# Reading a minibinder interface on an actinomycete Ig-like domain

A phenylalanine offers its aromatic ring from a strand of the target, an Ig-like domain-containing protein from Actinomycetes. All structures and outcomes here are model predictions, not experimental results.

Target sequence: MTAWHAYRARWRGADYTASPEPHALELWVRLRRTDPADGFEEVEPGCHVRTVPFGECESLHFVTVVCRWRGEPFQVHGERDGRLLLEYLGGSVLTARRLGLDRVERGVYRCWANRDEVDEMREEAVPVGP

Starting 66-residue minibinder: MKKLLYKLVMPKSELGEFLPHRFGVSPDDELEKISRSRDVFYSDEVSLVVVRRPNNIVYLRVFPRE

This is the structural model for those sequences.
């Protein structure tokens, strides 16, 4: 399954898909990999996990996919039948209305756009943890 | 003066399950509505500040309980 948002951790010099696991006063990080490794438990075929304290991680980021459509910034939320579900990042209600975006709730504007109309697709990462 | 323990970032839609599951904060219709840029919740061990971002992402800031 293609993930349009994910956590990514660096631990002992390697990168992992991750999940934050808070334990009240302390943040732990669940690391995932496809191949077996010492200290990782297989939870299903192709999925091996290990939970480590955040203090052992070199980094932890929340990663989203962003792009540009009709000259405006958007976050990608999904894909269906050659179209992308986009959410407007620009902050202008007038621009959102001019583009004909659907108002899903207050301040949230979305549309389905043809994949071939989108450019500047890239990942953006936000650090998480202490 | 409170010290930030850690910060989390997640889609707003995931808060309703995440807060009760991980912190024992009771689920609330207000999490679904998010009417302010900042809400505060309390558990036995921590206080939680939820800050809404424009892209339907929330920051969850976790502090020790006084």
């Amino acid at each position: 399954m293609t993930a349009w948002h994910a956590y990514r951790a660096r631990w002992r010099g390697a990168d992992y898909t991750a999940s934050p696991e808070p334990h009240a006063l302390e943040l732990w990080v669940r690391l995932r990999r496809t191949d077996p490794a010492d200290g990782f438990e297989e939870v299903e075929p192709g999925c091996h996990v290990r939970t480590v304290p955040f203090g052992e991680c070199e980094s932890l980021h929340f990663v989203t996919v962003v792009c540009r459509w009709r000259g405006e910034p958007f976050q990608v939320h999904g894909e269906r039948d050659g179209r992308l579900l986009l959410e407007y990042l620009g902050g202008s209600v007038l621009t959102a209305r001019r583009l004909g975006l659907d108002r899903v709730e207050r301040g949230v504007y979305r549309c389905w756009a043809n994949r071939d109309e989108v450019d500047e697709m890239r990942e953006e990462a936000v650090p998480v943890g202490p | 003066m409170k010290k930030l323990l850690y910060k989390l970032v997640m889609p707003k839609s995931e808060l309703g399950e995440f807060l009760p599951h991980r912190f024992g904060v009771s689920p609330d219709d207000e999490l679904e509505k998010i009417s302010r840029s900042r809400d505060v919740f309390y558990s036995d061990e921590v206080s939680l500040v939820v800050v809404r971002r424009p892209n339907n992402i929330v920051y969850l800031r976790v502090f020790p309980r006084e």

That ring, Phe62, initially meets binder Val9, Pro11 and Ile57. Each round modifies the current lead, the best design so far.

## Round 1

Q: Would you expect V9I/P11G to help the binder engage the target?

A: No, it should greatly hinder engagement. Binder Val9 and Pro11, in the first strand, both touch target Phe62, and the variant cannot be placed reliably. Glycine removes nonpolar surface and isoleucine adds bulk, but their effects cannot be separated.

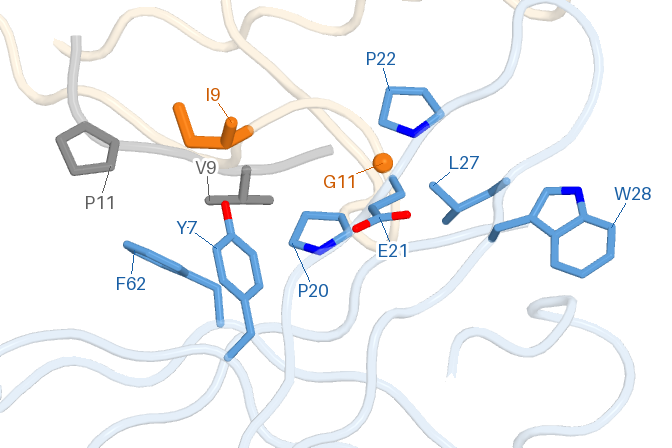
V9I/P11G laid onto the earlier pose near target Tyr7 and Phe62, with old side chains gray, new ones orange and target residues blue. Here and below, any dashes link polar atoms that lie close in one sampled model; the description keeps to bonds found in a majority of the models.

## Round 2

Q: Does V9K favour or disfavour binding?

A: It disfavours predicted binding. Binder Val9 lies against target Phe62 and Val128; with lysine, the pose becomes uncertain. A charge probably suits these nonpolar neighbours poorly.

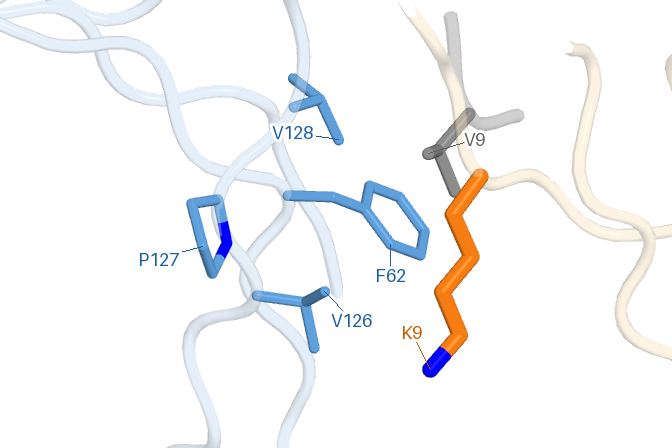
V9K beside target Phe62, Val126 and Val128.

## Round 3

Q: Should I expect Y6T to leave binding intact?

A: No, expect a large turn for the worse. Binder Tyr6, also in the first strand, touches target Pro22, Glu26, Leu27 and Gly129 and hydrogen-bonds to Ala24's backbone. Threonine, probably too short to span this surface, yields no dependable pose.

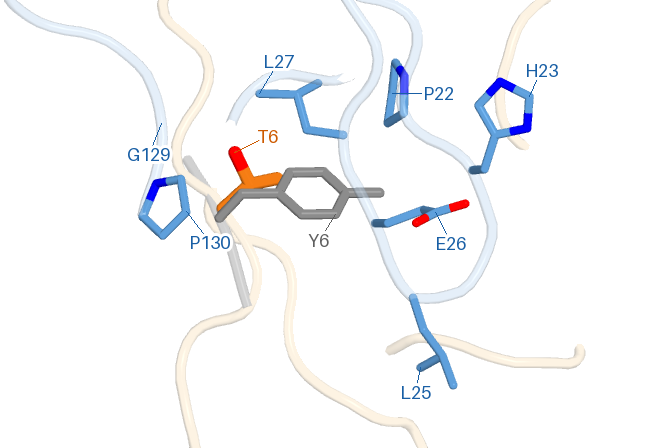
Y6T near target Pro22, Glu26 and Leu27.

## Round 4

Q: Is L8I/R22P neutral for binding?

A: Yes, it is predicted to be about neutral. Binder Ile8 keeps leucine's contacts with target Pro20 and Leu27 and adds Pro22. In the binder's first helix, proline touches target Pro22 as arginine does. The current lead stands.

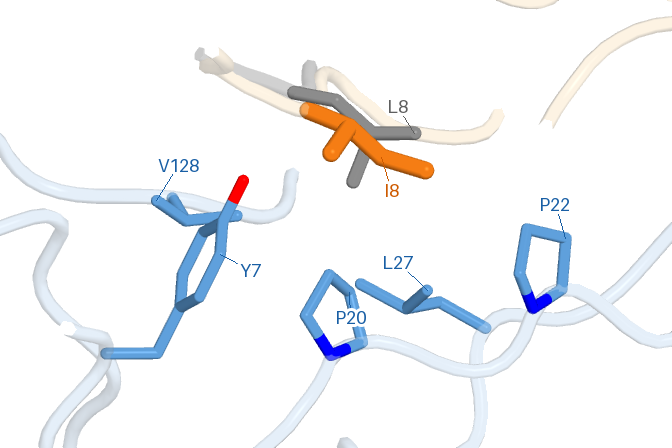
L8I among target Pro20, Pro22 and Leu27.

## Round 5

Q: Does K7Y/V62P hurt binding?

A: Yes, predicted binding suffers badly, and no convincing pose emerges. Binder Lys7 shares a backbone hydrogen bond with target Gly129, while binder Val62 only grazes Ala24. Proline could disrupt the binder's fourth strand, though either change may be responsible.

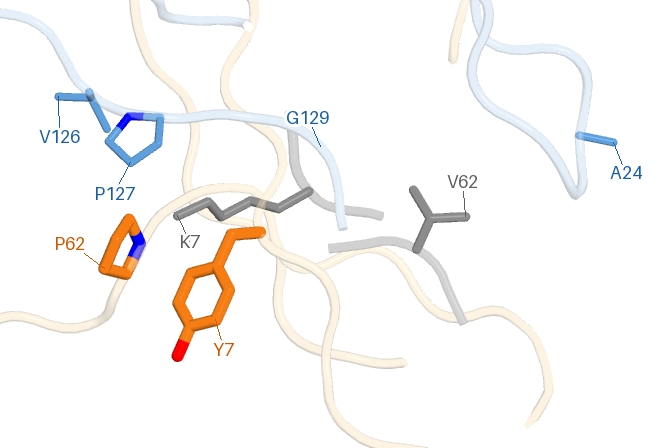
K7Y/V62P laid onto the earlier pose near target Ala24 and Gly129.

## Round 6

Q: Would you expect L8F to help engagement?

A: No, it should hinder it. Binder Leu8 rests against target Pro20 and Leu27, whereas the phenylalanine variant lacks a reliable pose. Since isoleucine is tolerated in round 4, the ring may be too bulky.

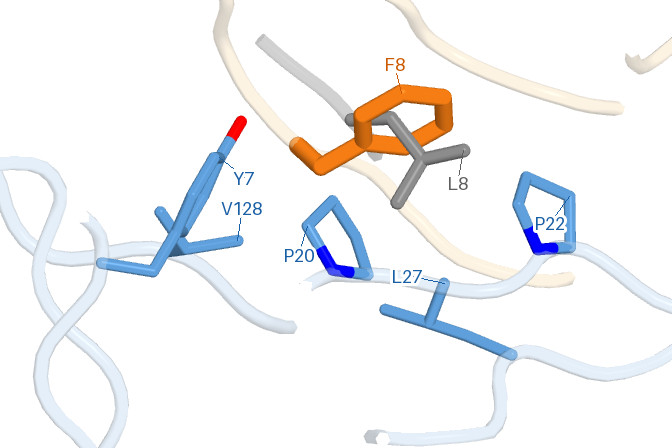
L8F near target Tyr7, Pro20 and Leu27.

## Round 7

Q: Does Y6W favour or disfavour binding?

A: It disfavours predicted binding, leaving the placement in doubt. Tryptophan is aromatic, but its larger rings may not fit where binder Tyr6 meets target Pro22, Glu26 and Leu27.

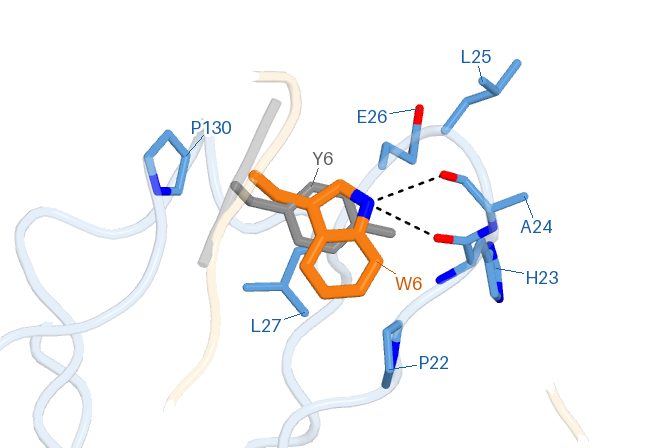
Y6W beside target Pro22, Ala24 and Leu27.

## Round 8

Q: Should I expect V9P to leave binding intact, or alter it?

A: Expect it to alter binding for the better. Binder Pro9 keeps valine's contacts with target Phe62 and Val128 and its backbone hydrogen bond to Tyr7, and adds Val126. The compact ring plausibly fits this nonpolar patch while stiffening the backbone.

Binder Leu8 gains target Tyr7 and Val128, and Phe18 gains Pro20, although Tyr6 loses Pro22, Glu26 and its bond to Ala24. V9P joins the current lead.

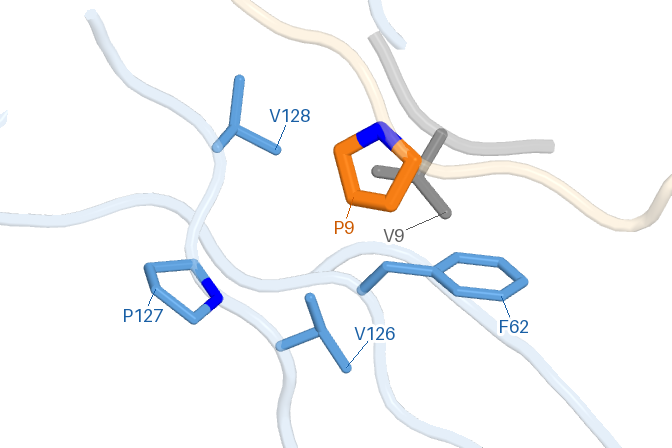
V9P against target Phe62, Val126 and Val128.

## Round 9

Q: Is D28K neutral for binding?

A: No, it is predicted to be detrimental. Neither residue at this position in the binder's second helix contacts the target consistently. Binder Pro11 loses target His5, but the contacts do not explain how the charge reversal acts.

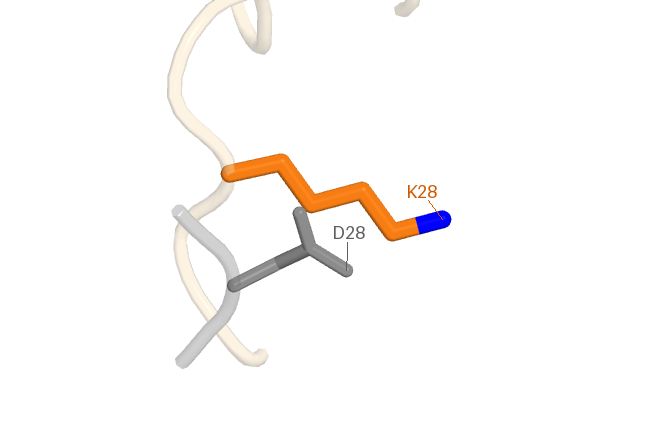
D28K, with no target residue close enough to draw.

## Round 10

Q: Does P11L hurt binding?

A: No, it is predicted to help. Binder Leu11 touches target His5 and Phe62, as proline does, and Pro9 gains Pro127. The longer nonpolar side chain may cover the two rings better. P11L is carried forward.

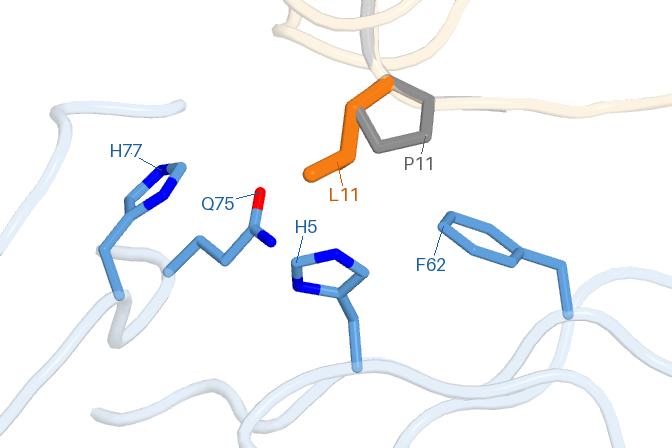
P11L beside target His5 and Phe62.

## Round 11

Q: Would you expect N56R/I57R to help engagement?

A: No, it should severely hinder it. Binder Asn56, in a loop, hydrogen-bonds to target Gln75 and touches Glu87, while Ile57, in the fourth strand, meets Phe62. With long, charged side chains at both positions, no trustworthy pose remains. This pair alone cannot apportion blame.

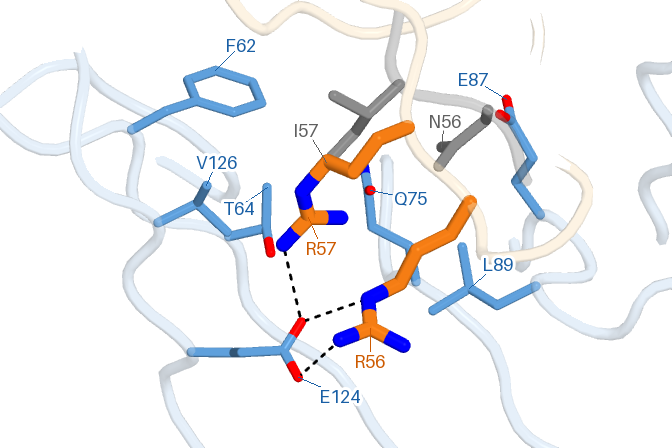
N56R/I57R near target Phe62, Gln75 and Glu87.

## Round 12

Q: Does Y6F favour or disfavour binding?

A: It disfavours predicted binding. Binder Tyr6 now touches only target Leu27, and phenylalanine adds Pro22 and Glu26. Elsewhere the results are mixed, with losses including binder Phe18's contact with target Pro20. The missing hydroxyl may matter, but the contacts do not establish why.

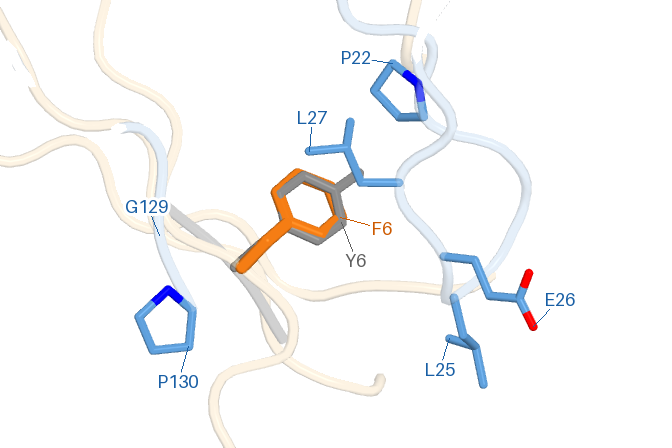
Y6F near target Pro22, Glu26 and Leu27.

## Round 13

Q: Should I expect N56R alone to leave binding intact?

A: No, expect it to become much worse. Replacing binder Asn56, the partner of target Gln75, is enough to make the pose unreliable, despite nearby acidic Glu87. Round 11 therefore says little about Ile57.

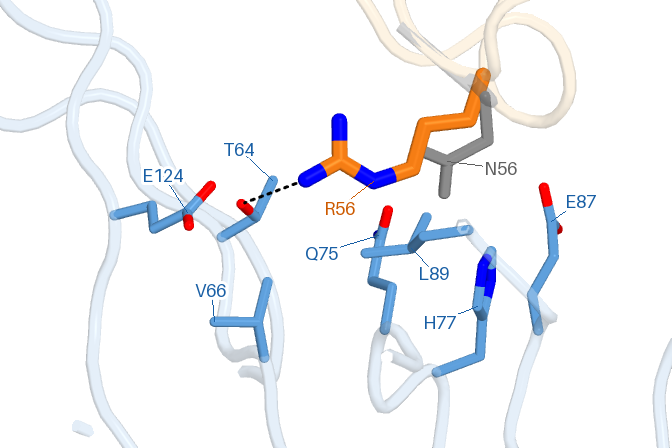
N56R near target Gln75, Glu87 and Leu89.

## Round 14

Q: Is Y6F/L11D neutral for binding?

A: No, it is predicted to be highly detrimental. Binder Phe6 repeats its round 12 contacts. Asp11 keeps target His5 but loses Phe62, and hydrogen-bonds to Gln75 while binder Asn56 loses that bond. Y6F alone costs less, suggesting that a carboxylate replaces leucine poorly here.

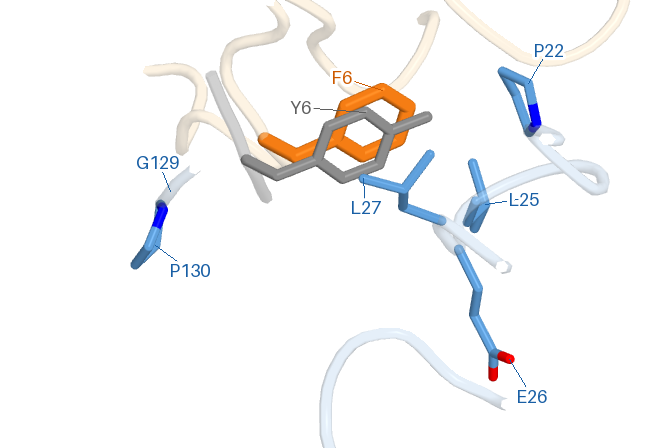
Y6F, one of the paired changes, near target Pro22, Glu26 and Leu27.

## Round 15

Q: Does P20L/R22H hurt binding?

A: No, it is predicted to help, and becomes the current lead. In the binder's first helix, neither Pro20 nor Leu20 makes a lasting target contact. His22 keeps target Pro22 but gives up arginine's salt bridge to Glu21. Other contacts shift both ways, with binder Asn56 gaining target Leu89 and Pro9 losing Pro127. Leucine might steady the helix, but neither change can be credited alone.

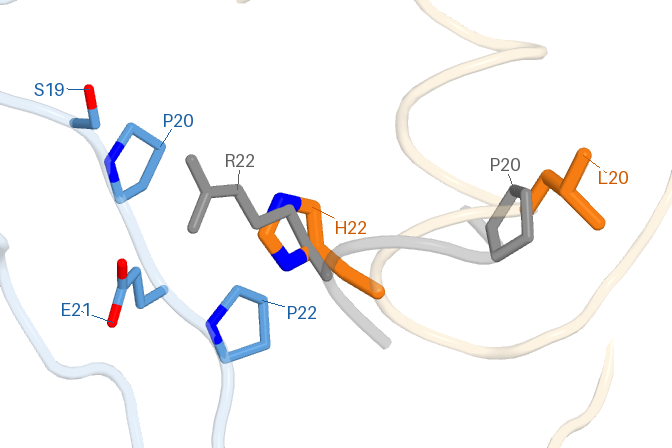
P20L/R22H near target Pro20, Glu21 and Pro22.

## Round 16

Q: Would you expect N56R to help engagement in this background?

A: No, it should hinder it greatly. Binder Arg56 retains asparagine's hydrogen bond to target Gln75 and contact with Leu89. However, binder Lys7 loses its backbone bond to Gly129, Leu5 loses Leu25, and Leu8 loses Val128, while new bonds form to target His23. Accommodating the longer side chain may displace the binder.

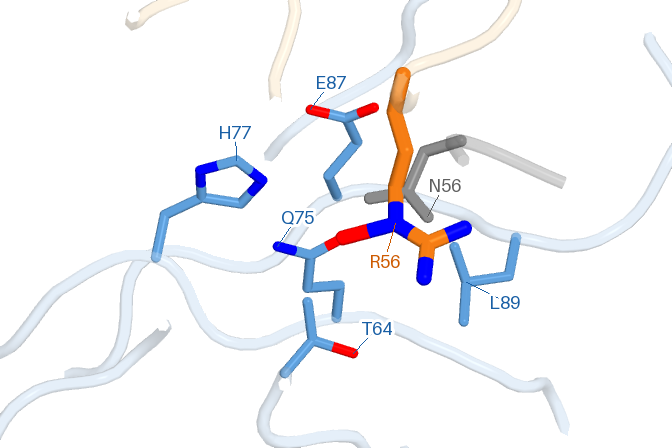
N56R beside target Gln75, Glu87 and Leu89.

## What this target wants

The best design comes from round 15 and carries V9P/P11L/P20L/R22H. Its predicted binding is far better than the starting design's, and its interface is modelled with confidence.

Final sequence: MKKLLYKLPMLKSELGEFLLHHFGVSPDDELEKISRSRDVFYSDEVSLVVVRRPNNIVYLRVFPRE

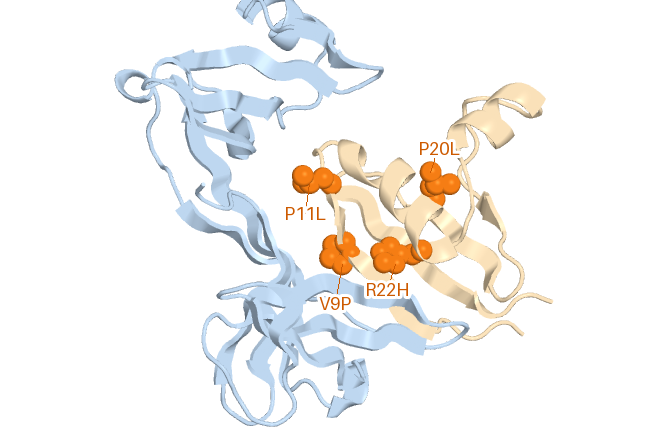
The final complex, with the target pale blue, the binder pale orange and side chains differing from the start as orange spheres.

The predictions favour an interface built around the binder's first strand. They prefer tyrosine at position 6 against target Glu26 and Leu27, a medium aliphatic residue at 8, proline at 9 against Phe62, Val126 and Val128, and leucine at 11 against His5 and Phe62. Backbone hydrogen bonds link binder Lys7 to target Gly129 and binder Pro9 to target Tyr7.

Beyond that strand, they favour the short, neutral binder Asn56 beside target Gln75, and Leu20 with His22 as a pair. Binder Phe18 and Phe23 cover target Pro22, and Ile57 meets Phe62, though none is tested alone.

The predictions argue against threonine, tryptophan or phenylalanine at binder position 6, phenylalanine at 8, lysine at 9 or 28, arginine at 56 and probably aspartate at 11.